# Substitutions in a minibinder against a bacterial pyridoxamine 5'-phosphate oxidase N-terminal domain-containing protein

Target sequence: MGYHLGMEPWVQALLGSARRGALATLSPDGRPQAVPVCFALCEGAVVTPIDEKPKSGRPLGRLRNIARNPRVCLLVDHWDEDWSALAWVRVEGSARVLARGDAHPAALAALREKYPQYRTMALEERPLIVIDAEHIVAWRAVP

Starting binder sequence: DILEELLDLVESNSAAVYVLAEAASEQFGIDIPPSFDPNSPADVAAFREILRSQPESVIQEAYDLLFLSDDELARRRRRQ

Co-folded model of the target and the binder:
């Protein structure tokens, strides 16, 4: 049901147009950590690739965090110096990991549509994080 | 029991399966097929049996990878 949470059109537009989100995860000792990520909406879920190779075989921090606790939060905002145009969306949910991006061709297509840079990257062979949205909280200064 | 904690986590968390399978292949020399799918119940069941067969030292390393901070993990490696 997370993929099918209704979204107001402006929320969907913000998630579609924003180039970066802050992905919050919990460290093994319970500390919140947030990193910038690229992401796309795909079939009611948020998809975000692992576009860096881990060095020395160590997993990326966010993968270790999700492995310990799959609860995550993605924050996406629009900043504007005209504060009447401010907005943000918070997507709360659980993360799943696909070992290879080619297990989800629609997600790769959505990411490559949104980010031309991914068209030359071998996302097929890298893990993909899929966030099943459970709650979407949104705010904007002026409806 | 740390083995039982790992087995429970692997049963319900595909990120845990992915991270542990990568570590098994790269750090512990365990042969994990390239086609391994952390979301396949059959592959997860096979991986759980691999974990059950490992010596306690390997199970401790797997537990430490998931449950210790980077600082704690670095300190444990120096003592070993």
């Amino acid at each position: 049901m997370g993929y099918h949470l209704g979204m107001e059109p402006w929320v969907q537009a913000l998630l579609g147009s924003a180039r970066r989100g802050a992905l919050a995860t919990l460290s093994p000792d319970g500390r919140p950590q947030a990193v910038p990520v690229c992401f796309a909406l795909c079939e009611g879920a948020v998809v975000t690739p692992i576009d860096e190779k881990p060095k020395s075989g160590r997993p990326l921090g966010r993968l270790r965090n999700i492995a310990r606790n799959p609860r995550v939060c993605l924050l996406v905002d629009h900043w504007d110096e005209d504060w009447s145009a401010l907005a943000w969306v918070r997507v709360e949910g659980s993360a799943r990991v696909l070992a290879r991006g080619d297990a989800h061709p629609a997600a790769l297509a959505a990411l490559r549509e949104k980010y031309p840079q991914y068209r030359t990257m071998a996302l097929e062979e890298r893990p993909l994080i899929v966030i099943d949205a459970e709650h979407i909280v949104a705010w904007r200064a002026v409806p | 029991d740390i083995l039982e904690e790992l087995l429970d986590l692997v049963e319900s968390n595909s990120a845990a399966v992915y991270v542990l399978a990568e570590a098994a292949s790269e750090q512990f020399g365990i042969d994990i097929p390239p086609s391994f799918d952390p979301n396949s119940p059959a592959d997860v069941a096979a991986f759980r049996e691999i974990l059950r067969s490992q010596p306690e030292s390997v199970i401790q390393e797997a537990y430490d990878l998931l449950f210790l901070s980077d600082d704690e993990l670095a300190r444990r490696r120096r003592r070993q």

All structures and changes in binding described here are computed, not measured in the laboratory.

## Mutant 1

A16->I + L66->R + L73->M + R77->K sharply lowers computed binding. In the parent, binder A16 rests against target A67, while the other three positions make little or no contact. Branched isoleucine may crowd that spot, and R66 brings a positive charge near target R68, but the mutant has no reliable placement in which to check either idea.

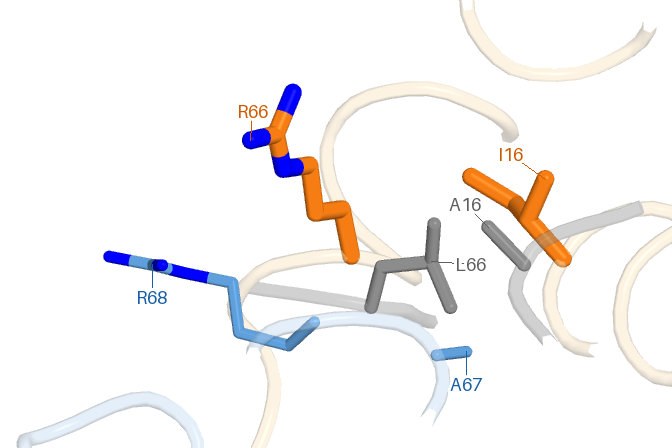
L66->R and A16->I near target A67 and R68, with old side chains in gray, new ones in orange and target residues in blue. Throughout, dashed lines are the polar contacts of just the one model drawn; the discussion ignores those that don't recur across predictions.

## Mutant 2

With A16->V + S69->K, the modelled interaction gets much weaker, and the binding position is again uncertain. Binder S69 only grazes target D29, an acid that lysine should in principle suit. The feature shared with mutant 1, a beta-branched side chain at binder position 16, is therefore the likelier problem.

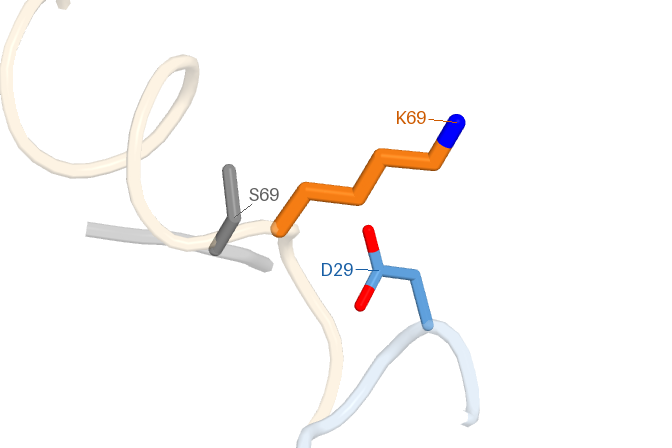
S69->K beside target D29.

## Mutant 3

L9->W + N13->Y + S14->F + N39->Q sends computed binding far down, leaving no dependable model of the complex. In the parent, binder N13 hydrogen-bonds to the backbone of target I66 and A67, and binder S14 and N39 to that of target V97. Such bonds need polar groups at the right distance, which aromatic rings and a longer amide probably cannot supply.

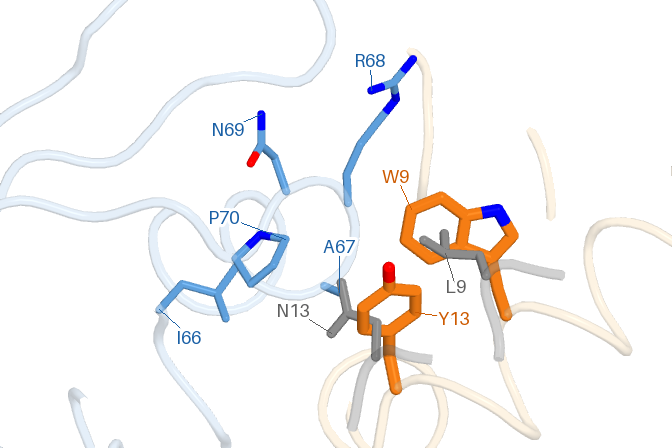
N13->Y and L9->W near target I66, A67, R68, N69 and P70.

## Mutant 4

L66->A + R77->Y weakens the modelled interaction. Both positions are marginal before and after, but nearby contacts shift. The backbones of binder L65 and L68 lose their hydrogen bonds to target R64, and a new one from L65 reaches target R58. Binder E5 also pairs with target R68, and binder F67 meets target A67. These gains apparently do not make up for releasing target R64.

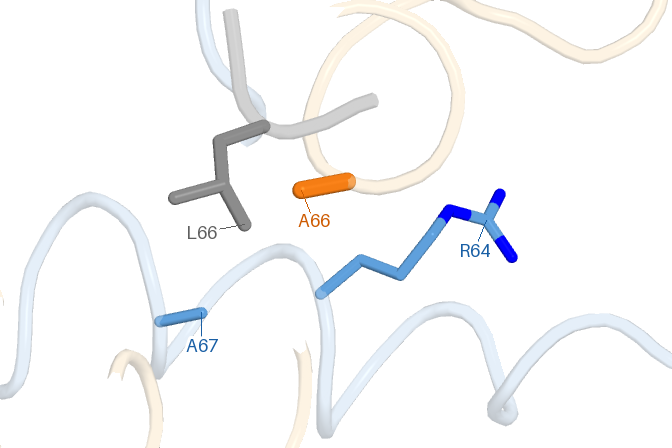
L66->A with target R64 and A67.

## Mutant 5

Computed binding goes down with Y18->P + N39->A. Binder Y18 lies across target V97, A99 and P127; proline reaches only the first two and may distort helix 2. Alanine cannot make the hydrogen bond from binder N39 to target V97, and the bond from binder S14 disappears too. Scattered new contacts at target R68 and P127 seem insufficient compensation.

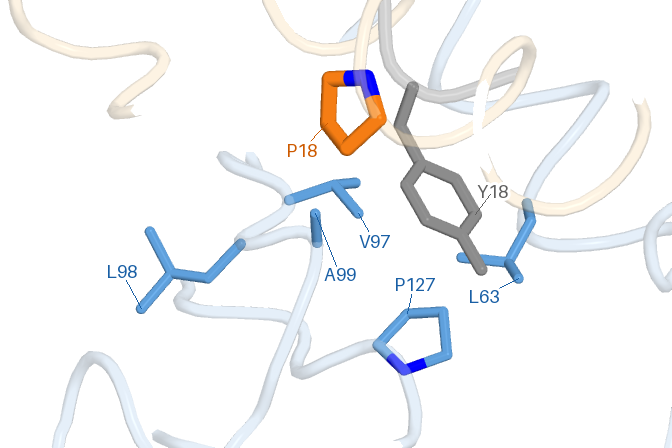
Y18->P facing target L63, V97, L98, A99 and P127.

## Mutant 6

A16->I + L65->Q + F67->L produces a large fall in computed binding, with no trustworthy docking arrangement. Binder L65 normally covers target P59, and binder F67 leans on target R68. Polar glutamine and ringless leucine may serve these contacts poorly, although branching at position 16 could again be enough.

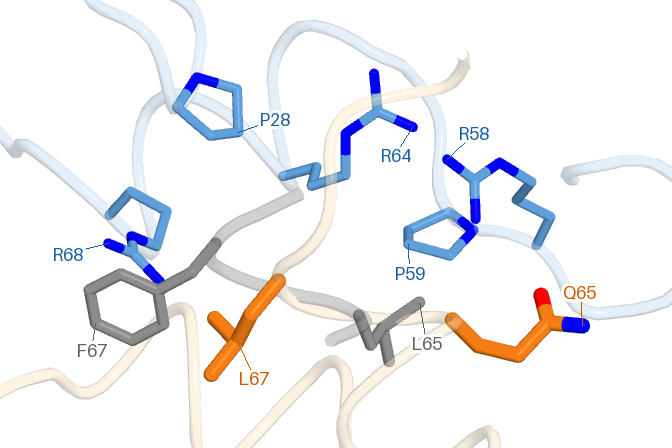
L65->Q and F67->L among target P28, R58, P59, R64 and R68.

## Mutant 7

E22->R + S69->T + D71->E strengthens the modelled interaction, and this mutant becomes the parent. Where binder S69 only brushed target D29, T69 sits against target P28, plausibly helped by its extra methyl group. The backbone of binder L66 also gains a hydrogen bond to target R68. Binder positions 22 and 71 make no consistent contact, and the individual contributions are unresolved.

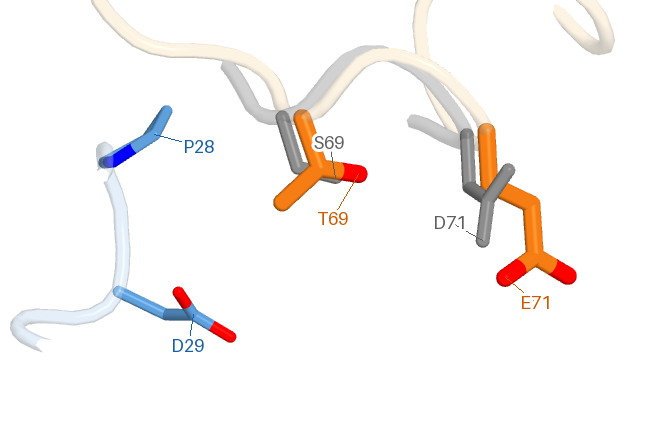
S69->T and D71->E near target P28 and D29.

## Mutant 8

Under A15->R + E26->D + F36->Y, computed binding drops steeply and no clear binding position emerges. Binder E26 and F36 are peripheral, but binder A15 nestles among target I66, A67 and V97. That nonpolar space probably cannot hold a long, charged arginine.

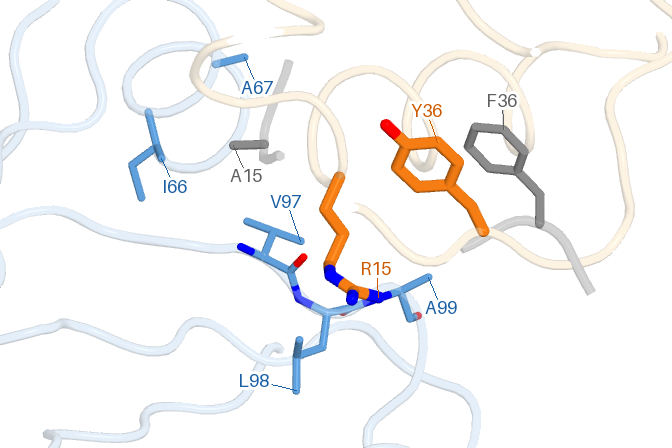
A15->R and F36->Y, laid onto the parent's pose, with target I66, A67, V97, L98 and A99.

## Mutant 9

S14->Q + L66->Y + L68->D makes the modelled interaction far weaker, and the complex cannot be placed reliably. Glutamine may be too long to reproduce the bond from binder S14 to target V97. Binder L66 and L68 bond to target R68 and R64 through their backbones, so any harm there could come from altered local folding.

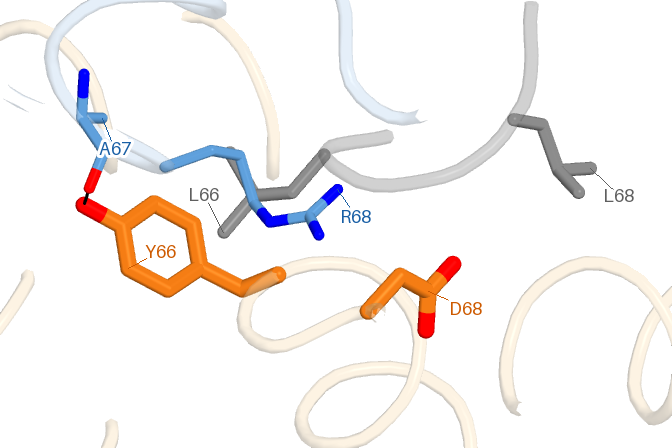
L66->Y and L68->D near target A67 and R68.

## Mutant 10

V19->A + L65->F + T69->D + L73->E takes computed binding down by a wide margin. Binder V19 fills the space between target P59, L63 and A67, whereas alanine only skims A67. Binder F65 keeps its backbone bond to target R64 but loses target P59, and binder D69 approaches the like-charged target D29. Lost hydrophobic contact and repulsion may both contribute, despite binder Y18 now reaching target L63.

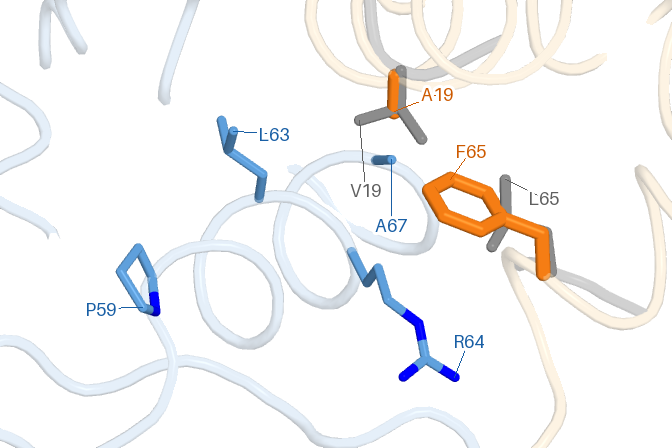
L65->F and V19->A with target P59, L63, R64 and A67.

## Mutant 11

Computed binding goes up with V17->A + A74->E, and both substitutions are carried forward. Neither original residue consistently touches the target. Binder E74 comes just within reach of target R58, suggesting some electrostatic benefit, but the contacts do little to explain the gain.

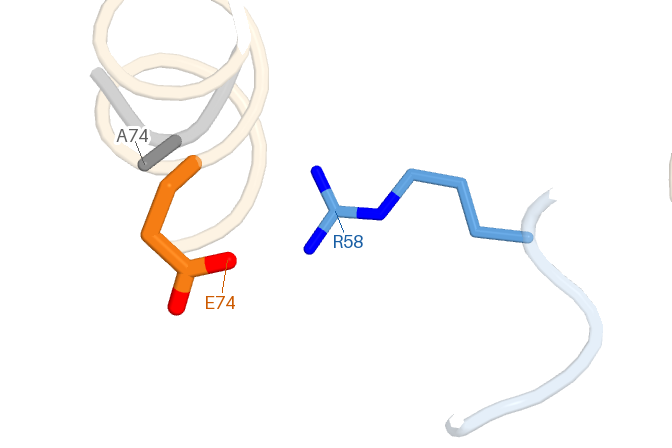
A74->E near target R58.

## Mutant 12

The modelled interaction gets stronger with I2->K + F28->W + F67->H + R76->K, which gives the new parent. Only binder position 67 contacts the target. Histidine keeps a ring against target R68 and adds a hydrogen bond, which phenylalanine's side chain cannot form. This is the likeliest source of the gain, even though the backbone of binder L66 loses its bond to the same arginine.

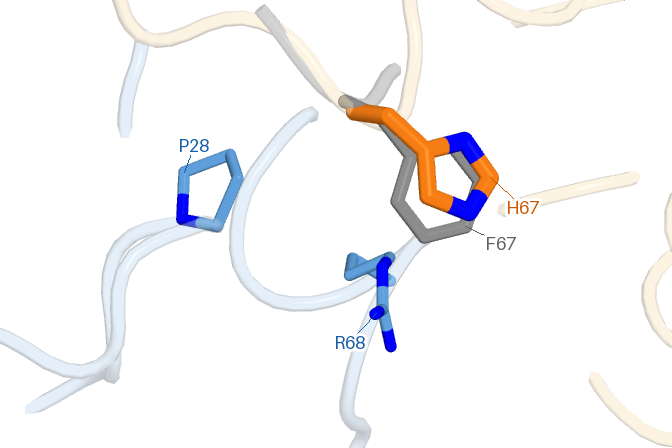
F67->H beside target P28 and R68.

## Mutant 13

N39->D + T69->D greatly reduces computed binding. Aspartate lacks the amide NH2 with which binder N39 can donate a hydrogen bond, and it makes only glancing contact with target R96, V97 and L98. Binder T69, which rests on target D29 in this parent, gives way to an acid with no lasting contact, possibly through repulsion.

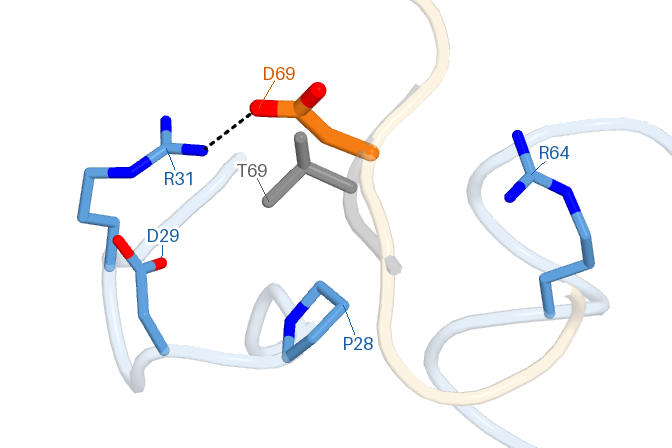
T69->D with target P28, D29, R31 and R64.

## Mutant 14

A15->L + E26->M + N39->H leaves the modelled interaction much weaker and its geometry uncertain. Leucine matches the nonpolar surroundings of binder A15, so this result and mutant 8 hint at a size limit. However, the bond from binder N39 to target V97 is also at risk, which prevents a firm attribution.

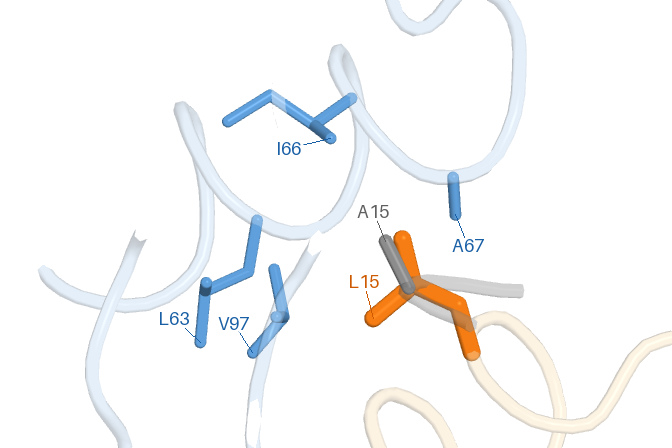
A15->L facing target L63, I66, A67 and V97.

## Mutant 15

L66->F + H67->F lowers computed binding. Binder F66 lies more fully against target A67 and R68 than leucine does, and its backbone bonds to the latter. Binder F67 still touches target R68 but loses histidine's hydrogen bond, which appears to be worth more than the added contacts.

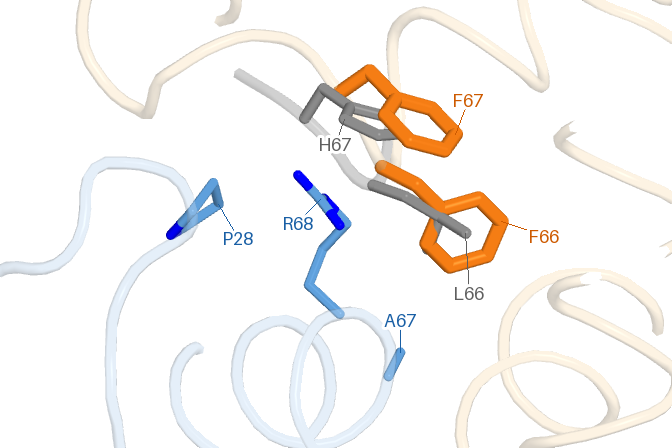
L66->F and H67->F with target P28, A67 and R68.

## Mutant 16

With P38->A + H67->F, computed binding falls sharply. The bond from binder H67 to target R68 goes again, and alanine loses the contact of binder P38 with target A99. A new contact between binder N13 and target P70 does not offset this. The drop exceeds that of mutant 15, suggesting that proline matters, perhaps also by stiffening the loop that carries binder N39.

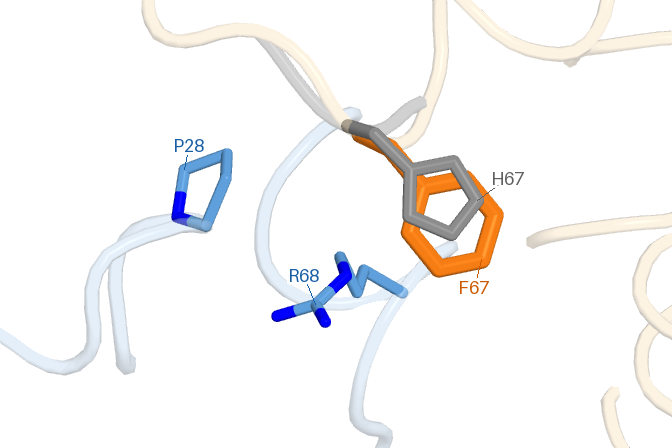
H67->F next to target P28 and R68.

## Mutant 17

L9->E + A16->N + V19->A + L66->M weakens the modelled interaction considerably. Binder N16 stays against target A67 and hydrogen-bonds to its backbone, so this position can hold something larger than alanine, although binder N13 shifts its packing from target A67 to P70. As in mutant 10, binder A19 gives up target P59 and L63, a plausible common cause. Binder positions 9 and 66 contribute little contact either way.

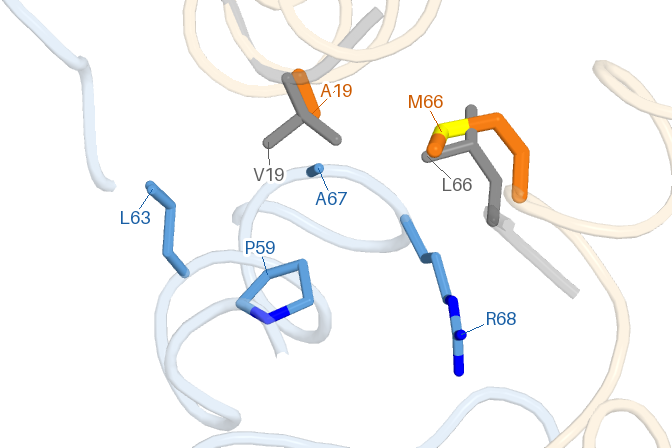
V19->A and L66->M with target P59, L63, A67 and R68.

## Mutant 18

E71->Y + L73->I brings computed binding down. In this parent, binder E71 forms a salt bridge with target R31 and binder L73 lies against target R64. Uncharged tyrosine loses the bridge, and isoleucine, branching closer to the backbone, only grazes target R58 and R64. Either loss could account for the decline.

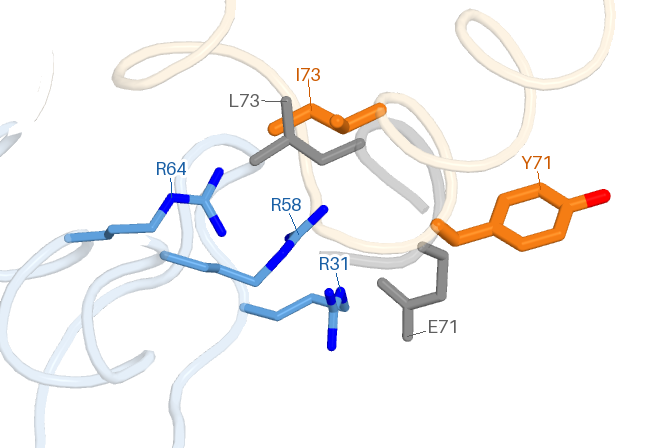
L73->I and E71->Y near target R31, R58 and R64.

## Mutant 19

The modelled interaction gets weaker with H67->F + T69->D. This time binder D69 moves from target D29 to P28 and forms a salt bridge with target R31, so an acid here is not always repelled. Binder F67 once more lacks the hydrogen bond to target R68, consistent with the declines in mutants 15 and 16.

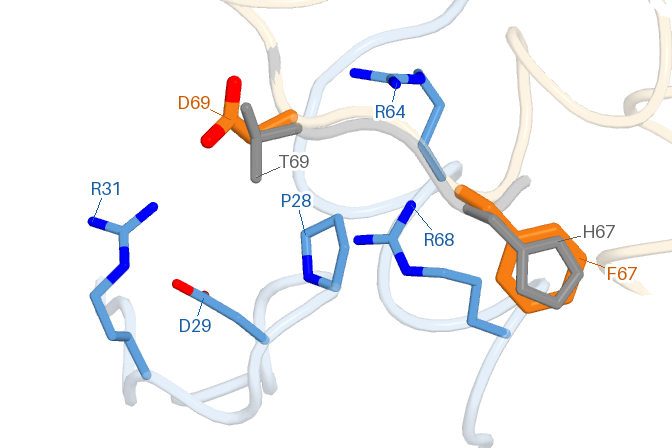
T69->D and H67->F among target P28, D29, R31, R64 and R68.

## The best design and what the target favors

Mutant 12, which also carries the substitutions of mutants 7 and 11, is the best design. Its interface is confidently predicted, and its computed binding is far above that of the starting binder.

Final binder sequence: DKLEELLDLVESNSAAAYVLARAASEQWGIDIPPSFDPNSPADVAAFREILRSQPESVIQEAYDLLHLTDEELERKRRRQ

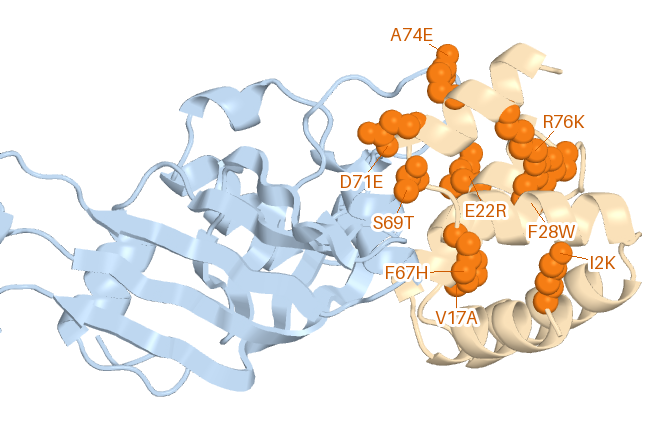
The whole final complex, with the target in pale blue, the binder in pale orange and side chains that differ from the start as orange spheres.

The predictions favor a close-fitting nonpolar core, though each position's role is inferred from combined substitutions. Binder A15 and A16 provide small side chains around target A67, V19 supplies enough bulk to reach target P59 and L63, and Y18 and P38 cover target A99. Short polar side chains at binder N13, S14 and N39 secure the backbone of target I66, A67 and V97.

On the arginine-rich side, the predictions favor specific polar partners: binder H67 for target R68, D70 for target R64 and E71 for target R31. Target R64 also takes backbone bonds from binder L65 and L68 and rests against binder L73, while binder T69 offers a small neutral contact beside target P28 and D29.

The models argue against bulk at binder position 15, beta-branching at 16, shrinking 19 or 38, and replacing the hydrogen-bonding side chains at 13, 14, 39 and 67. Acids appear useful where they face a target arginine, but no mutant with aspartate at binder position 69, near target D29, improves computed binding.